Interviewer: The target is a protein tyrosine phosphatase from Halteria grandinella, possibly just one domain of it: MDVCACDIQCQIALREINLFEVYPGIVMGPYQAAFKTKQLVEMGVTHVLNVTCREYTKRPKYFKYLDVAIYDTHSEDAKKNFRITNRFIEEARKSTSHHGDCKVLVHSVQGKSRAATFILAYLIGREKMKLKDGLALLRQFVPEVEPNETFMQQLAEYDLEILSNKF

The starting design is a 63-residue minibinder: MAFERMSQGRLRKFAELLIRNYRANGDRRSPRQRRDARRFLREILALLRGDPEMKAIIRRYVQ

A model of the two together, with the target as the first chain:
């Protein structure tokens, strides 16, 4: 497969701000990614999942938004949000536009803990991927991916629940 | 594995994502990352139907 020079340079630039399509239809990135409107549209992003407590000017002409205000701290319960965020991600991945298949940006502040947590929850719950495999996958693109210890415990609980098929 | 549930189009896209990342990160990749990348690509290779050109490309990375 030939990769043009523009594609290589675009991938390097996106890597410099930790913005990557880490799974078909799912883009992970930092807070700054939410402002890269032209780049997101060109990638096929139509949905933005903001898993920060940061407010910012929305671009509803281009994107559908879901805000889940959560801190990157040990007192947070990320798992209570997995049903809603999994549905939002699935909605994007099942959609198409004139640009092709739709994608969702999942962003936090730095794209390493909260964003990764909610992408992992989707991979576990909807794609039936084990937590270990999901971590290895995200780290292909962003080696620094490291959900905080509390989020890791919640993901491990979720992984076991999906494995056992208990609800 | 989750990959068994992907459409053929998504499997090809997934391989492209992994290969582009592999090319872009050349010397920066750890041995663990290389093993994991090869493992994911082998799984995709086993699930692709047809597309001999894509299969040939993937085979270069999983050796």
């Amino acid at each position: 497969m030939d990769v043009c020079a523009c594609d290589i340079q675009c991938q390097i630039a996106l890597r410099e701000i930790n913005l990557f399509e880490v799974y078909p239809g799912i883009v992970m990135g930092p807070y700054q990614a939410a402002f890269k409107t032209k780049q997101l549209v060109e990638m096929g992003v139509t949905h933005v999942l903001n898993v920060t407590c940061r407010e910012y000017t929305k671009r509803p002409k281009y994107f559908k938004y879901l805000d889940v205000a959560i801190y990157d701290t040990h007192s947070e319960d990320a798992k209570k949000n997995f049903r809603i965020t999994n549905r939002f991600i699935e909605e994007a991945r099942k959609s198409t536009s004139h640009h092709g298949d739709c994608k969702v940006l999942v962003h936090s502040v730095q794209g390493k803990s909260r964003a990764a947590t909610f992408i992992l929850a989707y991979l576990i719950g909807r794609e039936k991927m084990k937590l270990k495999d999901g971590l290895a996958l995200l780290r292909q693109f962003v080696p620094e991916v490291e959900p905080n210890e509390t989020f890791m415990q919640q993901l491990a609980e979720y992984d076991l629940e999906i494995l056992s098929n208990k609800f | 594995m989750a990959f068994e549930r992907m459409s053929q189009g998504r499997l090809r896209k997934f391989a492209e994502l992994l290969i582009r990342n592999y090319r872009a990160n050349g010397d920066r990749r750890s041995p663990r990352q290389r093993r994991d990348a090869r493992r994911f690509l082998r799984e995709i290779l086993a699930l692709l139907r047809g597309d001999p050109e894509m299969k040939a490309i993937i085979r270069r990375y999983v050796q």

Where do they meet?

Designer: The binder's opening loop and first helix lie against the target's Glu21, Tyr23 and Pro24, with the loop also reaching Glu127 and Met129. Its first two helices meet a target helix running from Asp133 to Phe141. Every structure and outcome here is an unverified prediction from a structural model, rather than a measurement.

Interviewer: Does L17I, in the binder's first helix, do anything to binding?

Designer: Not really, it's predicted to be neutral. Leu17 rests against the target's Glu21, Tyr23, Pro24 and Phe141. Isoleucine, equally greasy but branched nearer the backbone, keeps all but Tyr23. The binder's Lys13 also loses its salt bridge to the target's Glu21, at no evident cost. The starting design stays.

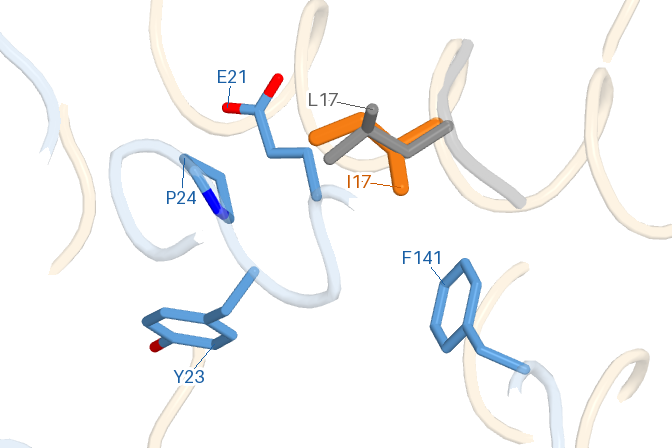
L17I beside the target's Glu21, Tyr23, Pro24 and Phe141, with the old side chain gray, the new one orange and target residues blue. In every panel, a dashed line is a polar contact in that particular model; the text counts only contacts that most of the models share.

Interviewer: If we swap in R23W, in the same helix, does the binder hold on any differently?

Designer: Yes, its predicted hold is far weaker, so the mutation is dropped. Neither side chain makes steady contact with the target. The binder's Lys13 loses its salt bridge and Leu17 leaves the target's Tyr23, but both also happen harmlessly with L17I. The contacts don't explain this result.

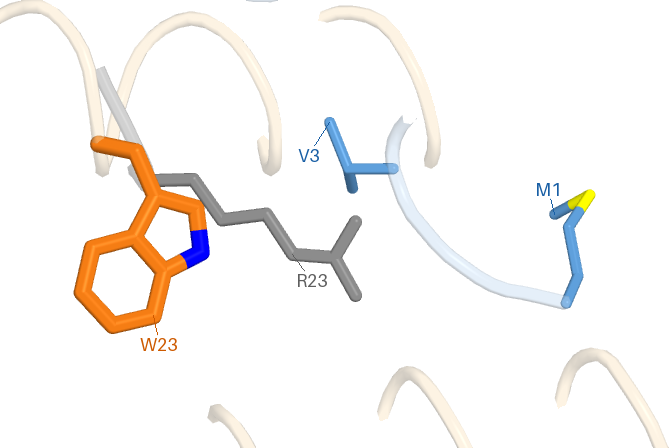
R23W with the target's Met1 and Val3.

Interviewer: Tighter or looser after L17F together with R60I?

Designer: Much looser, the model says, and neither is kept. Phe17 adds the target's Val22 to leucine's contacts, while position 60, in the third helix, stays clear of the target. The whole binder shifts, and its Arg10 trades a hydrogen bond to the backbone of the target's Arg93 for salt bridges to Glu90 and Glu127. The ring may be too bulky, though R60I could contribute.

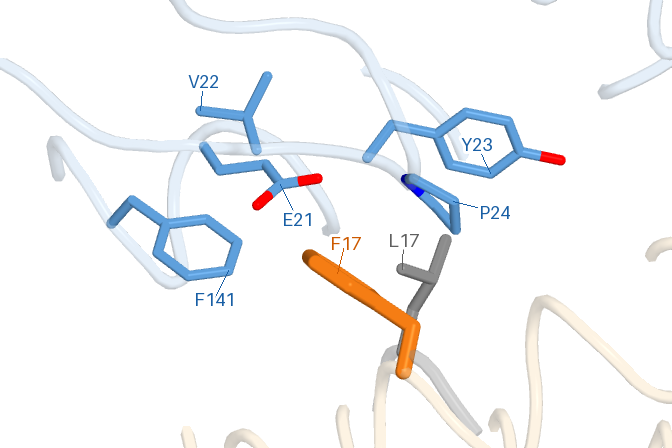
L17F with the target's Glu21, Val22, Tyr23, Pro24 and Phe141, the old binder laid onto the new pose.

Interviewer: Suppose the best design so far acquires Q33E and F40Y, both in the second helix. Which way would binding move?

Designer: Downward, by prediction, so we leave both behind. Glu33 keeps a backbone hydrogen bond to the target's Gln140 but loses the one to the backbone of Arg139, perhaps because glutamate lacks glutamine's donor group. Phe40 covers the target's Ala136, Leu137 and Gln140, whereas Tyr40 retains only Gln140. The binder's Arg39 also loses its salt bridge to the target's Asp133. This step can't separate the two mutations.

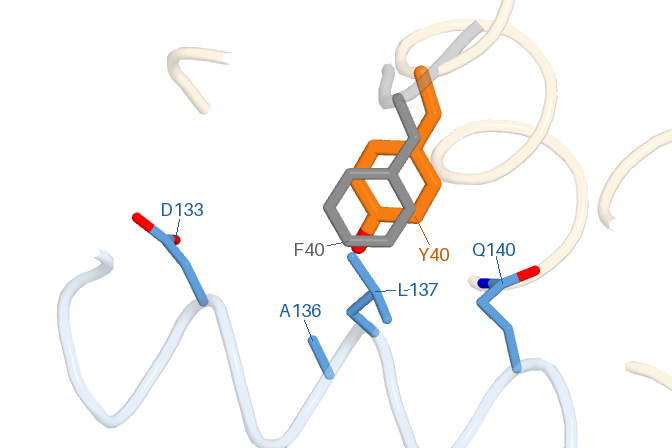
F40Y with the target's Asp133, Ala136, Leu137 and Gln140.

Interviewer: Does the variant with M6L and A37F bind less well than the best design so far?

Designer: No, it's predicted to bind better, and both are carried forward. In the opening loop, Met6 touches the target's Tyr23 and Pro24, and Leu6 keeps Tyr23. The binder's Phe3 now reaches Tyr23 too, and Arg5 meets the target's Glu127. In the second helix, Phe37 only grazes the target's Gln140, as alanine does. The loop may be seated better, but neither mutation can take the credit alone.

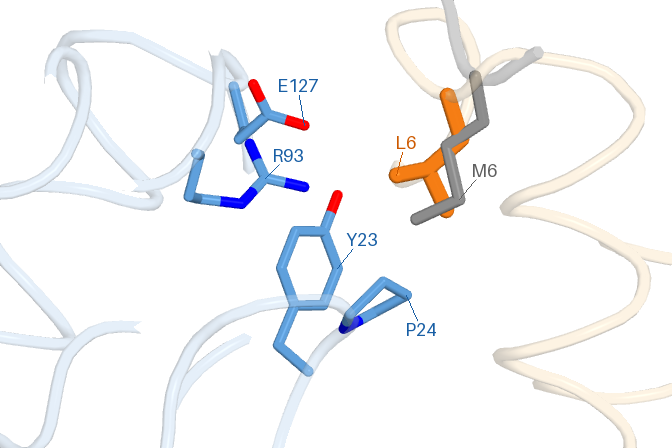
M6L with the target's Tyr23, Pro24, Arg93 and Glu127.

Interviewer: Do L17R and N25M together do anything to binding?

Designer: Not really, the prediction is about level, and neither is adopted. Arg17 takes over the salt bridge to the target's Glu21 from the binder's Lys13. It touches the target's Phe141 but leaves Tyr23 and Pro24, and sits near the like-charged Lys103. Met25 loses asparagine's hydrogen bond to the target's Arg15. The gains and losses may cancel.

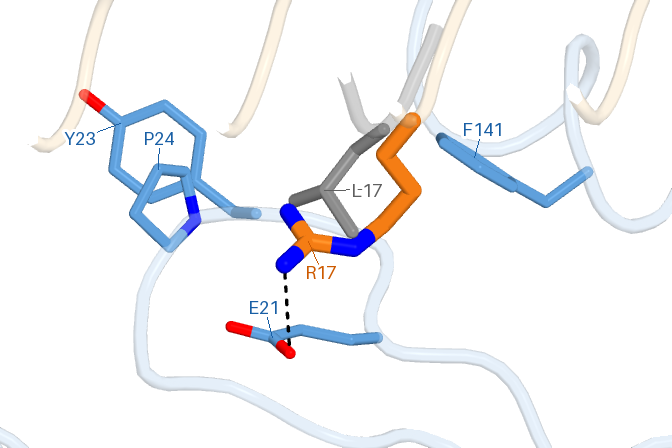
L17R with the target's Glu21, Tyr23, Pro24 and Phe141.

Interviewer: With N21S and F37T swapped in, does the binder hold on any differently?

Designer: Yes, it's expected to lose some hold, so both are discarded. Like Asn21, Ser21 bonds to the backbone of the target's Gln140 and touches Phe141. Thr37 even adds a hydrogen bond to Gln140. However, the binder's Gln33 loses its bonds to the target's Arg139 and Gln140. The smaller side chains may rearrange this polar cluster for the worse.

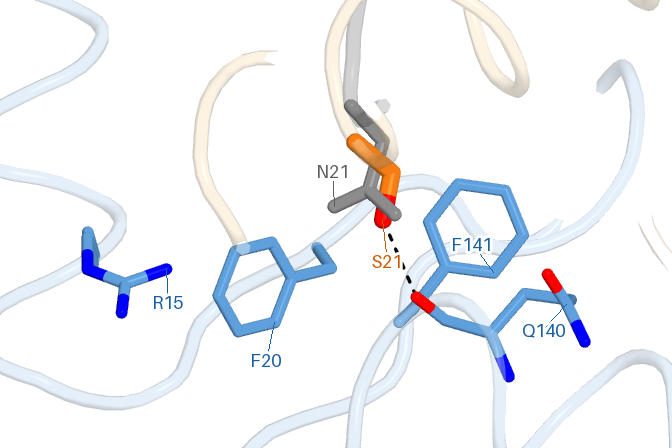
N21S with the target's Arg15, Phe20, Gln140 and Phe141.

Interviewer: Tighter or looser after L18G?

Designer: Far looser in the model, so leucine stays. The binder's Leu18 sits against the target's Phe141, which glycine hardly reaches. Removing the side chain probably leaves a hydrophobic gap, and glycine's flexibility may also unsettle the first helix.

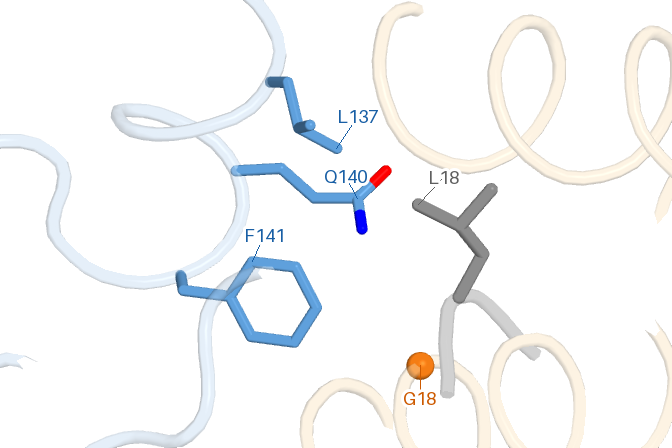
L18G with the target's Leu137, Gln140 and Phe141.

Interviewer: If the best design so far acquires R10K and F14W, both in the first helix, where does binding go?

Designer: Down, according to the prediction, and we keep neither. Lys10 still touches the target's Pro24 and forms a salt bridge to Asp101, but gives up arginine's packing and backbone hydrogen bond at Arg93. Trp14 meets the target's Tyr23, Pro24 and Leu137, just as phenylalanine does. The lost bond or the larger ring could be responsible.

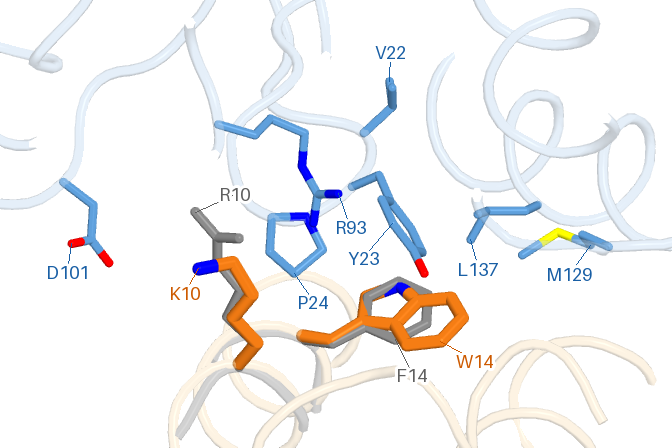
R10K and F14W with the target's Val22, Tyr23, Pro24, Arg93, Asp101, Met129 and Leu137.

Interviewer: Does the variant with L6I and L17F bind less well?

Designer: Yes, much less well by prediction, so it's set aside. Ile6 keeps the target's Tyr23 and adds Pro24, but Phe17 loses both, touching only Glu21. The binder's Phe3 also leaves the target's Met129. Both designs with Phe17 fare badly, which casts suspicion on the rigid ring, though each carries another mutation.

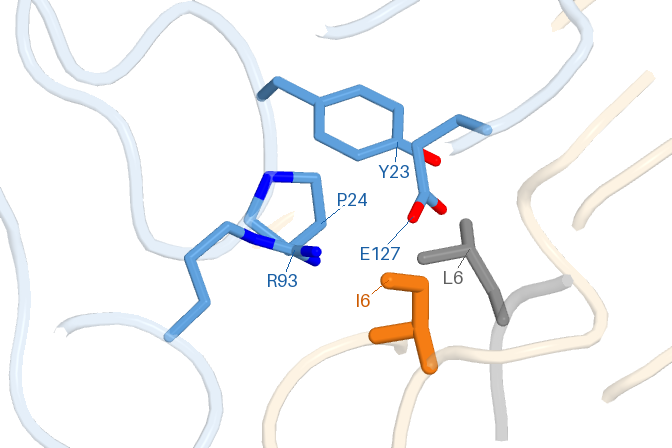
L6I with the target's Tyr23, Pro24, Arg93 and Glu127.

Interviewer: Does L47Q, in the second helix, do anything to binding?

Designer: Not really, the computed outcome is about the same, and it isn't kept. Neither leucine nor glutamine has steady contact with the target here. The binder's Arg10 picks up a salt bridge to the target's Asp101, without apparent benefit.

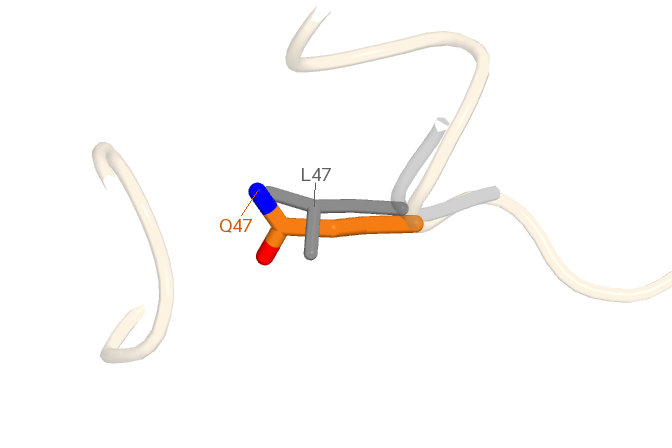
L47Q, with no target residue close enough to be drawn.

Interviewer: If we swap in K13T and L17I, is the hold any different?

Designer: It's predicted to be much as before, so the best design so far stands. Thr13 loses the salt bridge to the target's Glu21, but also removes a positive charge near Lys103, which may compensate. Ile17 keeps the target's Glu21 and trades Tyr23 and Pro24 for Phe141. Again, the salt bridge looks dispensable.

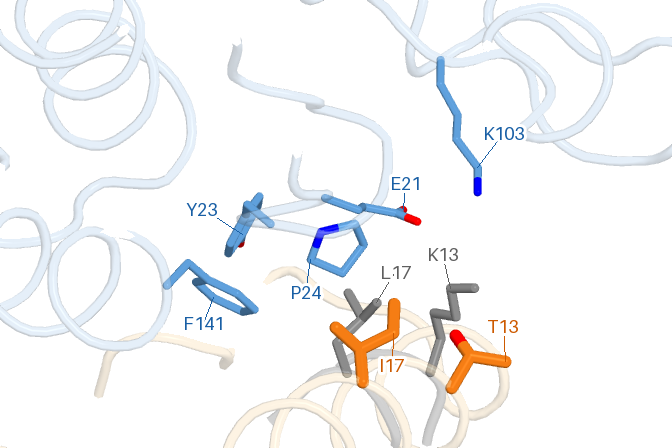
K13T and L17I with the target's Glu21, Tyr23, Pro24, Lys103 and Phe141.

Interviewer: Tighter or looser after R39H?

Designer: Neither, really, in the model, and arginine stays. The binder's Arg39 pairs with the target's Asp133, while the shorter, mostly uncharged histidine only brushes it. That salt bridge seems to add little, perhaps because water competes for both charges.

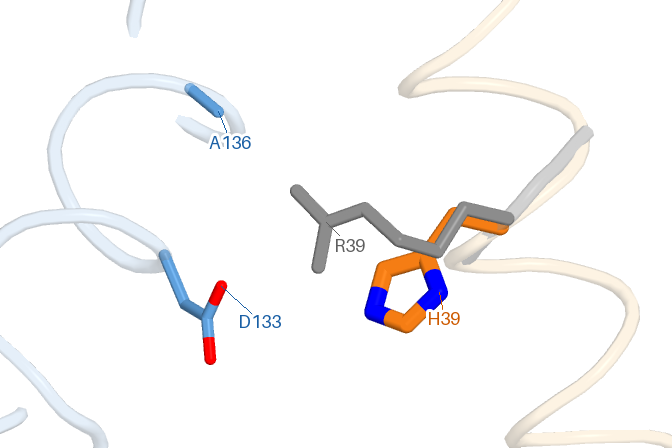
R39H with the target's Asp133 and Ala136.

Interviewer: Suppose the best design so far acquires F40Y alone. Which way would binding move?

Designer: Downward, the model predicts, so it isn't adopted. Tyr40 keeps phenylalanine's contacts with the target's Ala136, Leu137 and Gln140, and adds hydrogen bonds to the backbone of Asp133 and Leu137. Meanwhile, the binder's Asp36 comes off Ala136. Fitting a hydroxyl against this largely nonpolar patch may cost more than the bonds repay, which would also fit the earlier result with Q33E.

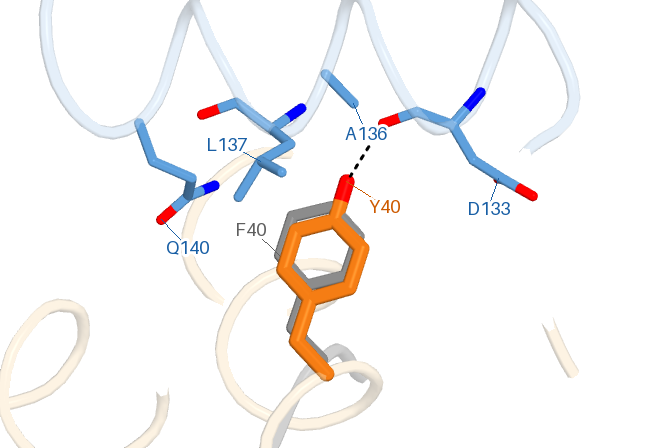
F40Y with the target's Asp133, Ala136, Leu137 and Gln140.

Interviewer: Does the F14Q variant bind less well than the best design so far?

Designer: No, it's predicted to bind better, and we carry it forward. Gln14 keeps phenylalanine's contacts with the target's Tyr23 and Pro24, gives up Leu137, and forms a hydrogen bond to the backbone of Val22. The binder's Phe3 now covers Leu137, while Leu17 and Leu18 gain the target's Phe141 and Gln140 respectively. A slimmer side chain probably satisfies that backbone group while letting its neighbors settle in.

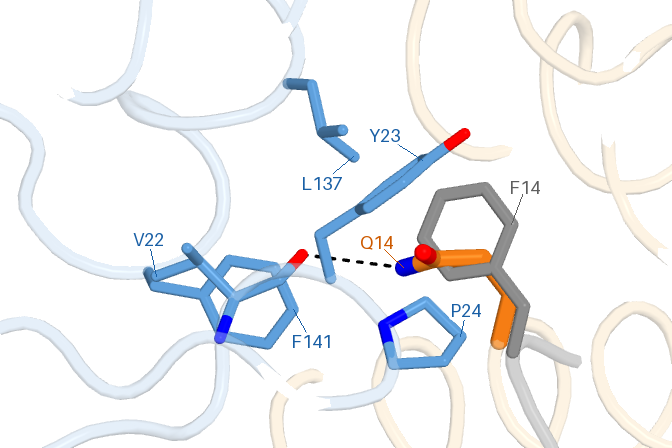
F14Q with the target's Val22, Tyr23, Pro24, Leu137 and Phe141.

Interviewer: Does L17M do anything to binding?

Designer: Not really, it comes out neutral in the prediction, and leucine stays. Met17 keeps the target's Glu21, Tyr23 and Phe141 and adds Pro24. One flexible hydrophobic side chain seems to serve as well as the other.

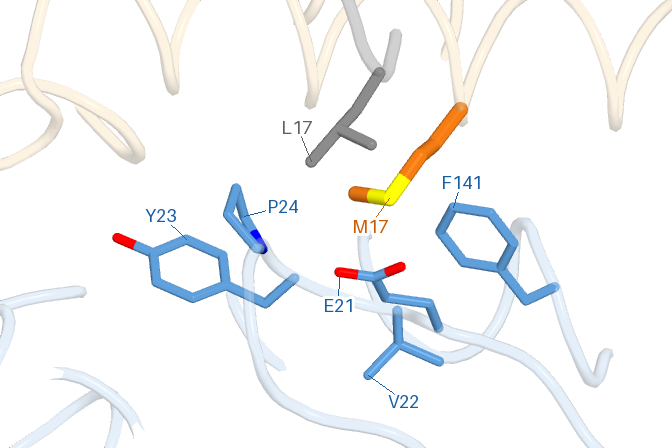
L17M with the target's Glu21, Val22, Tyr23, Pro24 and Phe141.

Interviewer: With R10Y and D36L swapped in, does the binder hold on any differently?

Designer: Yes, the predicted hold weakens, so both are dropped. Tyr10 still touches the target's Pro24 but loses the backbone hydrogen bond at Arg93, and the binder's Leu6 slips off Pro24. Leu36, like aspartate, only skims the target's Ala136 and Gln140. Both replacements of Arg10 lose that bond and fare worse, suggesting it matters, though neither comes alone.

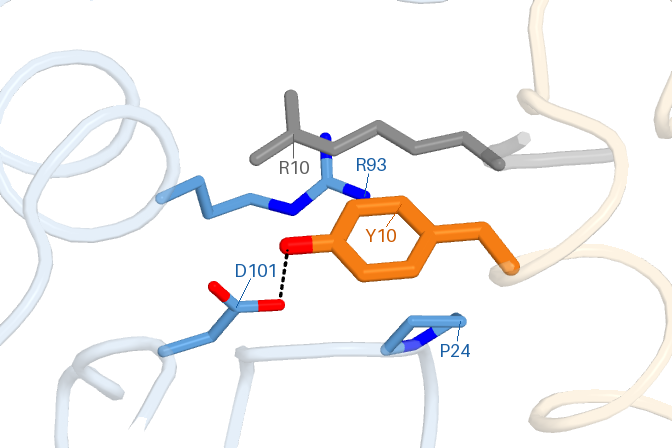
R10Y with the target's Pro24, Arg93 and Asp101.

Interviewer: Which design is best overall?

Designer: The one carrying M6L, F14Q and A37F. It's predicted to bind better than the start, and its interface is modelled with confidence.

Its sequence is: MAFERLSQGRLRKQAELLIRNYRANGDRRSPRQRRDFRRFLREILALLRGDPEMKAIIRRYVQ

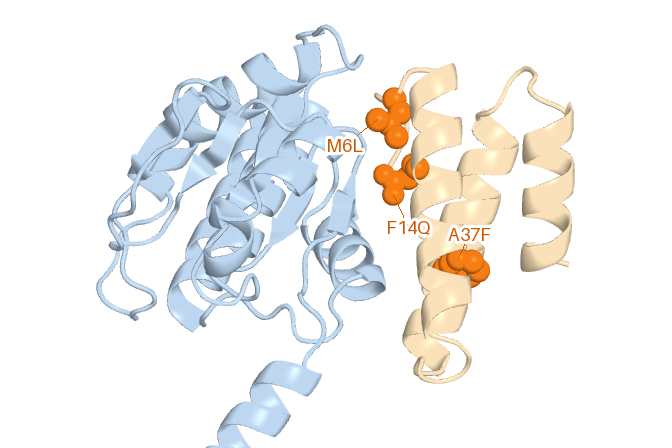
The final complex, with the target pale blue, the binder pale orange and the side chains that differ from the start as orange spheres.

Interviewer: So what does this target want from a binder?

Designer: The predictions favor hydrophobic packing with well-placed bonds to the target's backbone. The clearest preferences are the binder's Leu18 against the target's Phe141, Phe40 over Ala136 and Leu137, and Gln14 bonding to the backbone of Val22. The binder's Phe3 and Leu6 cover the target's Tyr23, although Leu6 is supported only jointly with Phe37. More tentatively, the binder should keep Arg10 reaching the backbone of the target's Arg93, and Asn21 and Gln33 bonding to Gln140.

Binder position 17 tolerates leucine, isoleucine, methionine and apparently arginine, and the salt bridges from Lys13 and Arg39 seem optional. The predictions argue against glycine at 18, tyrosine at 40, tryptophan at 23 and probably phenylalanine at 17. An added hydrogen bond or salt bridge is not enough by itself, as the side chain making it must also suit its surroundings.